# Substitutions in a minibinder against thioredoxin

Target, a eukaryotic thioredoxin: MLSVATKEEFDSIIAETKTLIVVDFFATWCGPCRAIAPELERWSKAYEGEVLFLKIDVDENEDAAEEADISAMPSFHFYKNGEKIDEVVGANKDVIEGKIKELK

Starting binder: SEREELEFLLRIIKEILREIRKAAHYLREFIPEHLGNGKGGDLKEAIEDMINFLSERAEELREIRDEIRERLQ

The two are predicted to dock like this:
């Protein structure tokens, strides 16, 4: 699962990737963020080639988190063809996986 | 030097913004976890006011940060 440390790198990946992108906006001090992380790693492997999973530490990549208007964590943003097409706020794995299956 | 002082201010602002994000996150979690279902009336409102206050201060700090970044370019 790819960590993206700069907004420039994030913007480049969004523009270049044609498959569904799932972006996990998290913080290291966020308990629910840590609790769902293993599931995201499993999904990253299960959907390899179909879905690209990114993670952004809001304290490390402040500019990307601010542009995305992140206020609650974790937040999951879904991109396809360079556009944000959906989001899920909170660590609800059933809702997140349902979105992945729908949007991939 | 001025550059060194501005870079130090950016680090201070970054740390303050990080603490604001953390505080706001925990305050947001507290309401539904402990004050849901109509519990806590005045306390819930006070926490919501604090979250808004922190958000406004974070916006002001980001504006200062952006001005400093511009001077360092």
């Amino acid at each position: 699962m790819l960590s993206v440390a700069t907004k420039e790198e994030f913007d480049s990946i969004i523009a270049e990737t044609k498959t569904l992108i799932v972006v996990d906006f998290f913080a290291t001090w966020c308990g629910p963020c840590r609790a769902i992380a293993p599931e995201l790693e499993r999904w990253s492997k299960a959907y390899e080639g179909e879905v690209l999973f990114l993670k952004i530490d809001v304290d490390e990549n402040e500019d990307a988190a601010e542009e995305a208007d992140i206020s609650a964590m974790p937040s999951f943003h879904f991109y396809k063809n360079g556009e944000k097409i959906d989001e899920v706020v909170g660590a609800n794995k059933d809702v997140i996986e349902g979105k992945i299956k729908e949007l991939k | 030097s001025e550059r060194e002082e501005l870079e130090f201010l950016l680090r201070i602002i970054k740390e303050i913004l990080r603490e604001i994000r953390k505080a706001a996150h925990y305050l947001r979690e507290f309401i539904p976890e402990h004050l849901g279902n109509g519990k806590g009336g005045d306390l819930k409102e006070a926490i919501e006011d604090m979250i808004n206050f922190l958000s406004e201060r974070a916006e002001e700090l980001r504006e200062i940060r952006d001005e400093i970044r511009e001077r360092l370019q």

All structures and binding effects described here are computed predictions, not experimental measurements.

## Round 1: H25F

H25, on the binder's first helix, rests against target W29 and C30. Flag on H25F: a predicted affinity gain over the starting design.

F25 keeps both contacts and also reaches target M73. The larger, nonpolar ring probably suits this patch of aromatic and sulfur-containing side chains better than histidine does. This variant becomes the reference, the best design so far and the base for further substitutions.

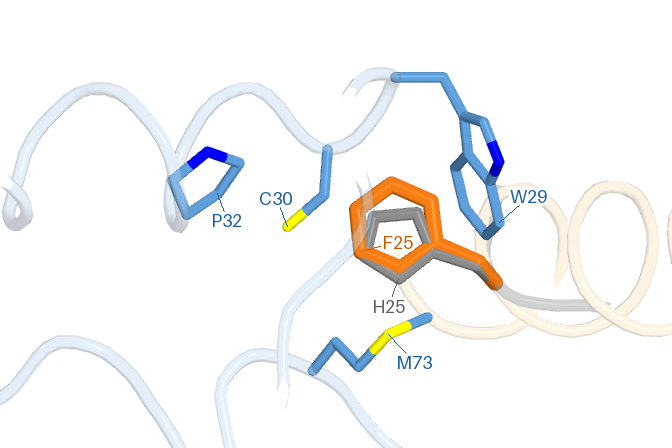
H25F beside target W29, C30, P32 and M73, with the old side chain gray, the new one orange and target residues blue. Here and below, any dashes link polar atoms that lie close in one sampled model; the text goes by what most predictions agree on, which may be fewer bonds.

## Round 2: R18K/A24Q/G36P

Binder R18 lies against target D59 and forms a salt bridge with it, while A24 in helix 1 and G36 in the loop make no lasting target contact. For R18K/A24Q/G36P, the report is that predicted binding holds about level.

K18 still touches D59 but loses the bridge, Q24 and P36 stay off the target, and binder F25 picks up target P32. The bridge may be dispensable, or other changes may offset its loss. The reference is unchanged.

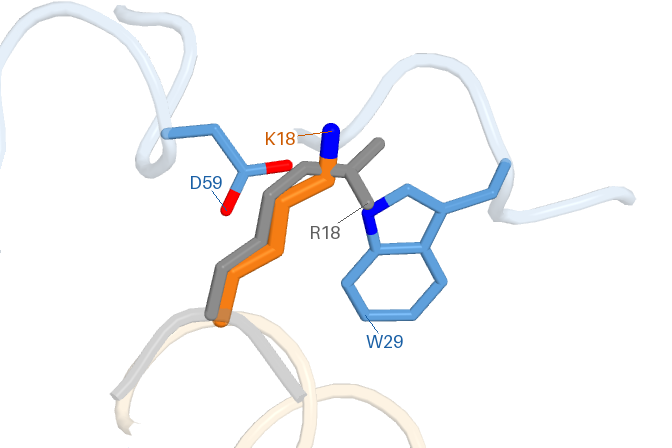
R18K with target W29 and D59.

## Round 3: I16K/P32A/M50R

Binder I16 and P32 in helix 1 and M50 in helix 2 have no steady partners on the target. Basically, I16K/P32A/M50R pushes predicted binding upward.

The new residues have none either, so contacts do not explain the gain. Alanine may steady the helix, or added positive charge may suit the target's acidic residues, but no substitution can be credited alone. All three enter the reference.

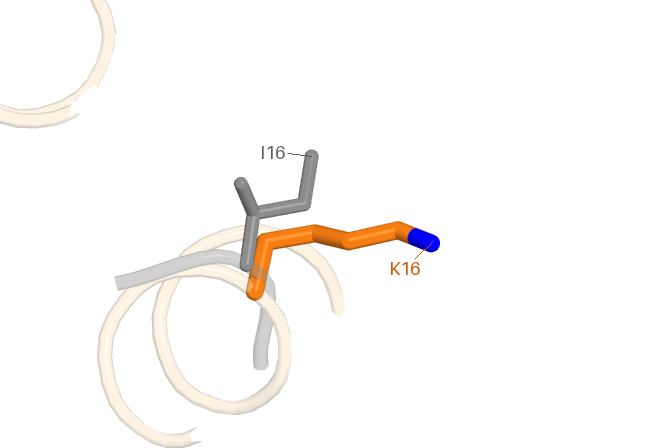
I16K, with no target residue near enough to draw.

## Round 4: R18L/K22F

On helix 1, binder R18 pairs with target D59, and K22 leans on target W29. Entry for R18L/K22F. Predicted verdict: a severely impaired binder.

The variant cannot be placed reliably on the target. Trading two positive charges for hydrophobic groups plausibly weakens attraction to the region around D59. The reference stays.

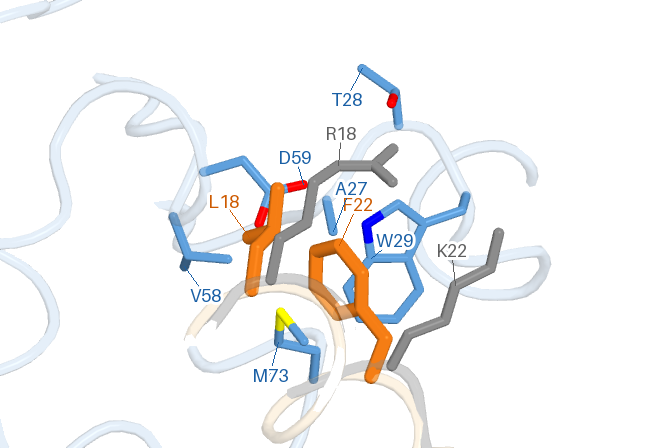
R18L/K22F laid onto the reference pose, near target T28, W29, V58 and D59.

## Round 5: F25M/R62Y/R65N

Binder F25 covers target W29, C30 and M73. From helix 2, R62 touches target E66 and R65 forms a salt bridge with it. Flag on F25M/R62Y/R65N: a large predicted affinity loss.

No dependable binding arrangement emerges. Losing the ring and both arginines may undermine two parts of the interface at once, in unknown proportions. Nothing is carried forward.

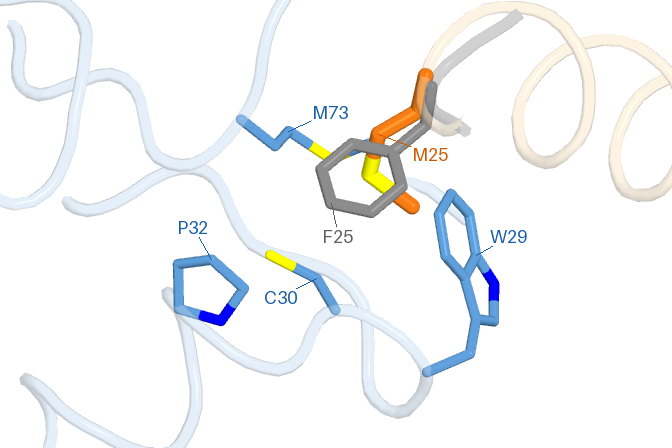
F25M overlaid on the reference pose, with target W29, C30, P32 and M73.

## Round 6: R69S

R69, near the end of the binder's second helix, forms a salt bridge with target D63. The computed consequence of R69S is that binding worsens greatly.

S69 has no steady target contact, and binder K14 loses a hydrogen bond to the backbone of target D59. Serine is short and neutral, so this isolated change suggests that arginine's reach and charge help hold the binder in position. The reference keeps R69.

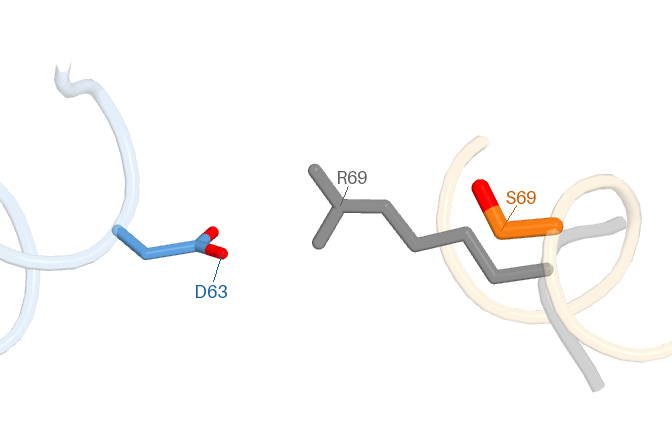
R69S with target D63.

## Round 7: R18W/K22M/R28T

Binder R18 bridges to target D59 and K22 touches target W29. Farther along helix 1, R28 lies against target S71 and hydrogen-bonds to its backbone. Basically, R18W/K22M/R28T pushes modelled binding far downward.

The binder's placement becomes too uncertain to assign contacts. Removing three positive charges from the binding face is a plausible cause. The reference stands.

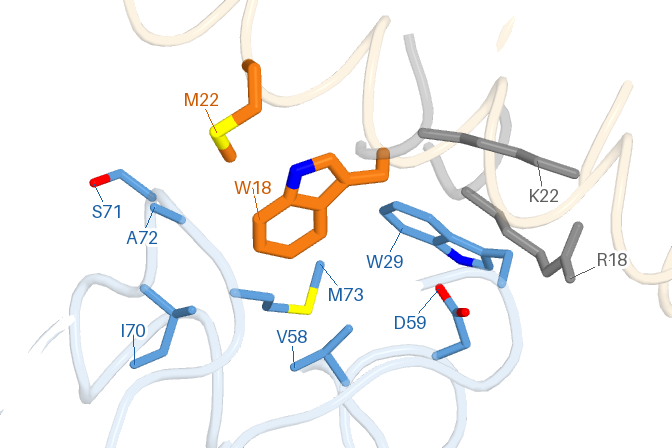
R18W/K22M with target residues including W29, D59, S71 and M73.

## Round 8: R21D/Y26F

Binder R21, midway along helix 1, touches target W29 and E62 and forms salt bridges with D59 and E62. Binder Y26 hydrogen-bonds to the W29 backbone. Entry for R21D/Y26F. Computed verdict: a much weaker binder.

No trustworthy pose is found. Aspartate would face two target carboxylates, making repulsion a likely cause, although F26 also lacks tyrosine's hydrogen-bonding hydroxyl. Neither substitution is kept.

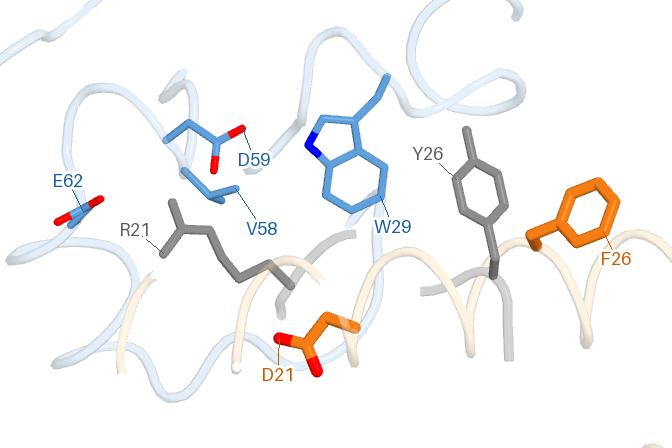
R21D/Y26F with target W29, V58, D59 and E62.

## Round 9: K14Q

In the reference, K14 on helix 1 donates a hydrogen bond to the backbone of target D59. Flag on K14Q: a steep loss of predicted affinity.

Q14 only grazes target E62. Binder R18 switches its salt bridge from D59 to E62, while binder R21 loses both its packing and its bridge with E62. The lysine appears to help organize the neighboring charge pairs, and it is retained.

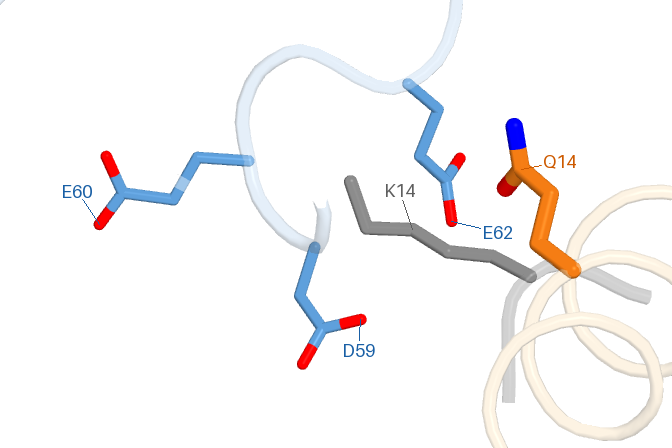
K14Q with target D59, E60 and E62.

## Round 10: R18Y/R28L

Binder R18 pairs with target D59, and binder R28 holds the backbone of target S71. For R18Y/R28L, the prediction is that binding worsens sharply.

The variant settles into no convincing position. Tyrosine cannot replace the positive charge, and leucine's side chain cannot donate a hydrogen bond, so either change could contribute. The reference is unchanged.

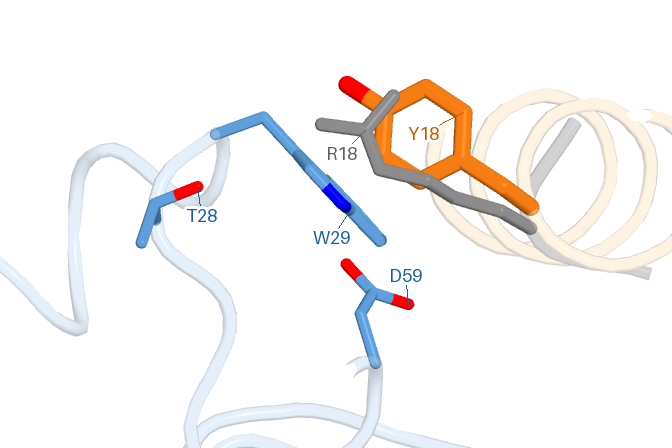
R18Y with target T28, W29 and D59.

## Round 11: R21Y/E29Y

Binder R21 engages target W29, D59 and E62, whereas binder E29, two turns along the helix, only brushes target P32. Basically, R21Y/E29Y drives expected binding steeply downward.

The modelled complex is too uncertain to show new contacts. Loss of the two R21 salt bridges seems the likelier cause, though E29Y may contribute. Both are set aside.

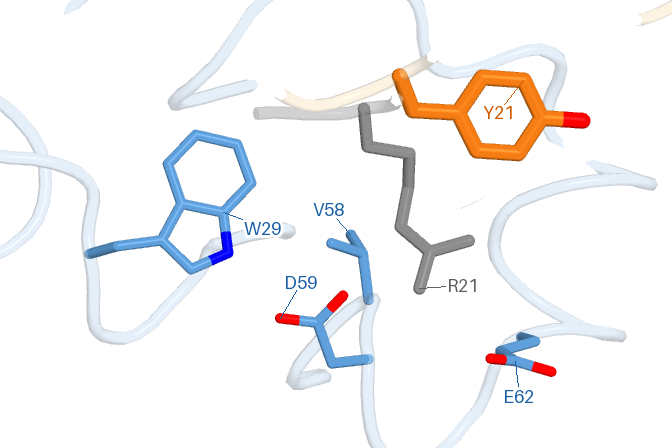
R21Y with target W29, V58, D59 and E62.

## Round 12: R18K/R21I

Binder R18 and R21 share target D59, with R21 also reaching target W29 and E62. Entry for R18K/R21I. Predicted verdict: a heavily impaired binder.

The binder shifts: K18 bridges to target E62, I21 meets target S71, K14 moves from target D59 to E66, and E29 settles against target P32. Binder F25 loses target M73, and Y26 loses its bond to target W29. Since R18K is tolerated in round 2, albeit in different company, suspicion falls mainly on the uncharged isoleucine. The reference stays.

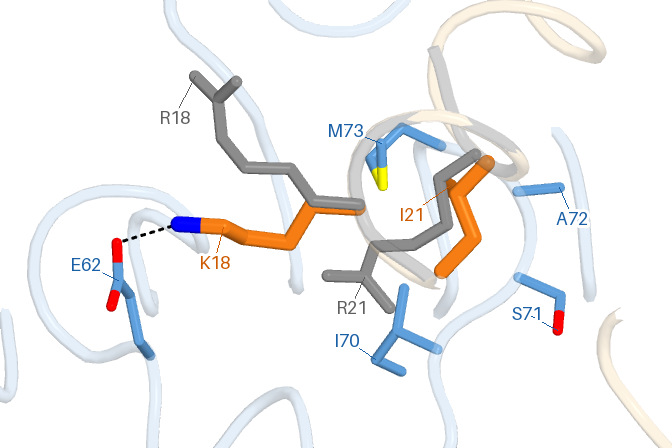
R18K/R21I with the old binder laid onto the new pose, near target E62, S71 and M73.

## Round 13: R21F/R28N/R65Y

These binder arginines span both helices: R21 meets target W29, D59 and E62, R28 meets S71, and R65 meets E66. Flag on R21F/R28N/R65Y: a major computed affinity loss.

No credible bound arrangement results. As with tyrosine, an aromatic ring at 21 may be a poor exchange for two salt bridges, but the three effects cannot be separated. None is adopted.

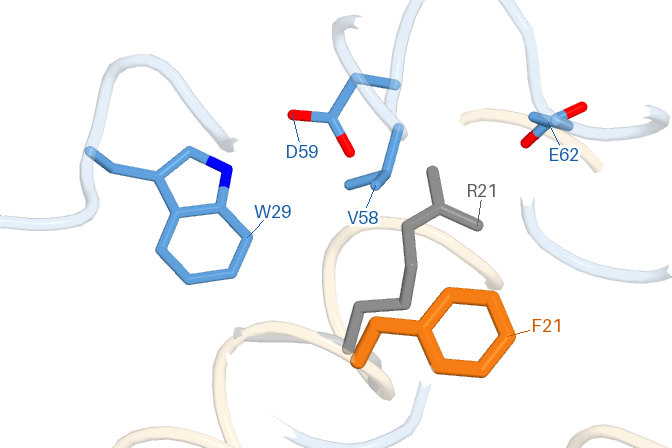
R21F superimposed on the reference pose, with target W29, V58, D59 and E62.

## Round 14: F25W/Y26E

Binder F25 sits against target W29, C30 and M73, and its neighbor Y26 bonds to the W29 backbone. The modelled consequence of F25W/Y26E is that binding improves.

W25 keeps all three contacts, adds target P32 and hydrogen-bonds to the M73 backbone. E26 has no steady target contact, and binder R21 shifts its packing from target E62 to D59. Tryptophan's broader ring and NH donor offer a likely explanation, though neither substitution is tested alone. Both enter the reference.

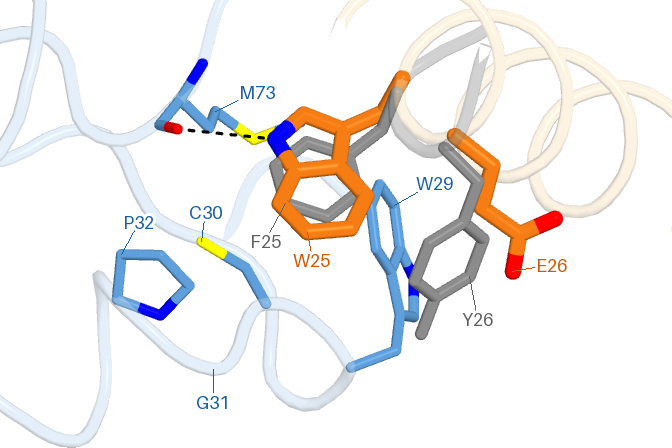
F25W/Y26E with target W29, C30, G31, P32 and M73.

## Round 15: R28H

Binder R28 still rests on target S71 and hydrogen-bonds to its backbone. Basically, R28H pushes predicted binding downward.

H28 makes only glancing contact with S71, and binder K14 loses its bond to the target D59 backbone. Histidine is probably too short to engage this target loop as arginine does. The reference keeps R28.

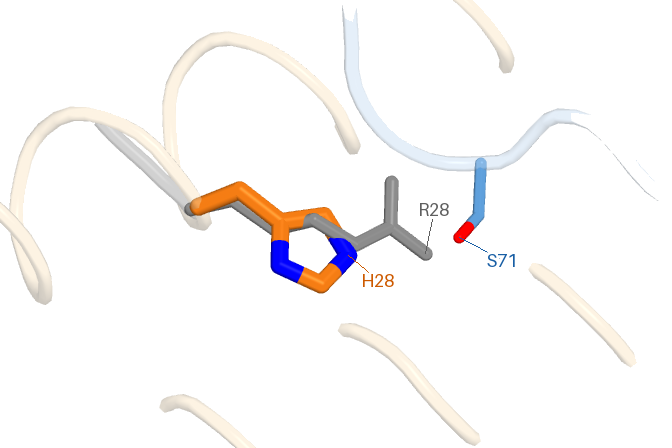
R28H with target S71.

## Round 16: K22E/R28K/R62I

Binder K22 touches target W29, R28 holds target S71, and R62 lies against target E66. Entry for K22E/R28K/R62I. Expected verdict: a far poorer binder.

E22 and I62 keep those partners, and K28 keeps the backbone bond but not the packing. Binder R21 moves its packing from target D59 to E62 and gains a bridge to E66, binder R65 gains one to target D63, and binder K14 loses its D59 bond. Despite the surviving contacts, reduced positive charge and a looser hold on D59 may account for the drop. The reference stands.

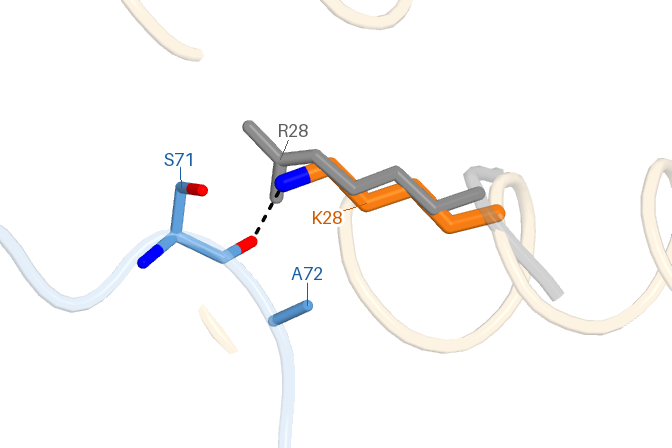
R28K with target S71 and A72.

## The final design and what the predictions favor

The best design is the round 14 variant, which carries I16K/H25W/Y26E/P32A/M50R relative to the start and is predicted to bind far better.

Final binder: SEREELEFLLRIIKEKLREIRKAAWELREFIAEHLGNGKGGDLKEAIEDRINFLSERAEELREIRDEIRERLQ

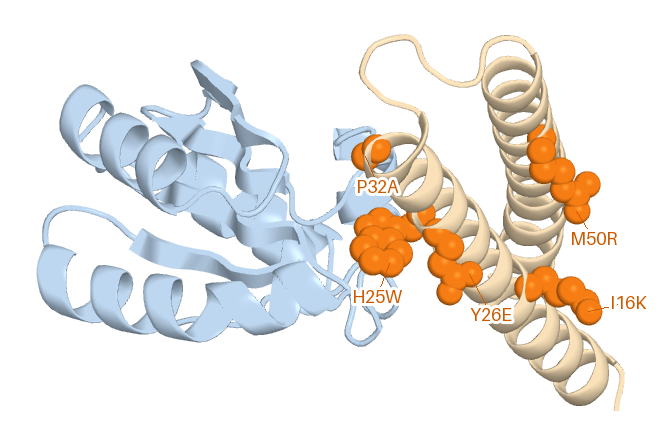
The final complex, with the target pale blue, the binder pale orange and side chains that differ from the start as orange spheres.

The predictions favor a large aromatic residue at binder position 25, against target W29, C30, P32 and M73. Phenylalanine improves on histidine, and the best design uses tryptophan, which adds a backbone hydrogen bond. The neighboring Y26 can be given up alongside that change.

They also favor long, positive side chains facing the target's acidic stretch. Binder K14, R18 and R21 cover target D59 and E62, binder R62 and R65 meet target E66, and binder R69 pairs with target D63. Binder K22 rests on target W29, while R28 provides a long hydrogen-bond donor for target S71. Single substitutions support K14, R28 and R69 directly, whereas evidence for the others comes from combinations. Away from the interface, K16, A32 and R50 are favored as a group.

The main thing to avoid is replacing the interface lysines and arginines with neutral or acidic residues. Every variant lacking R21 is predicted to bind far worse, and lysine is the only replacement at 18 seen in a variant whose computed binding holds.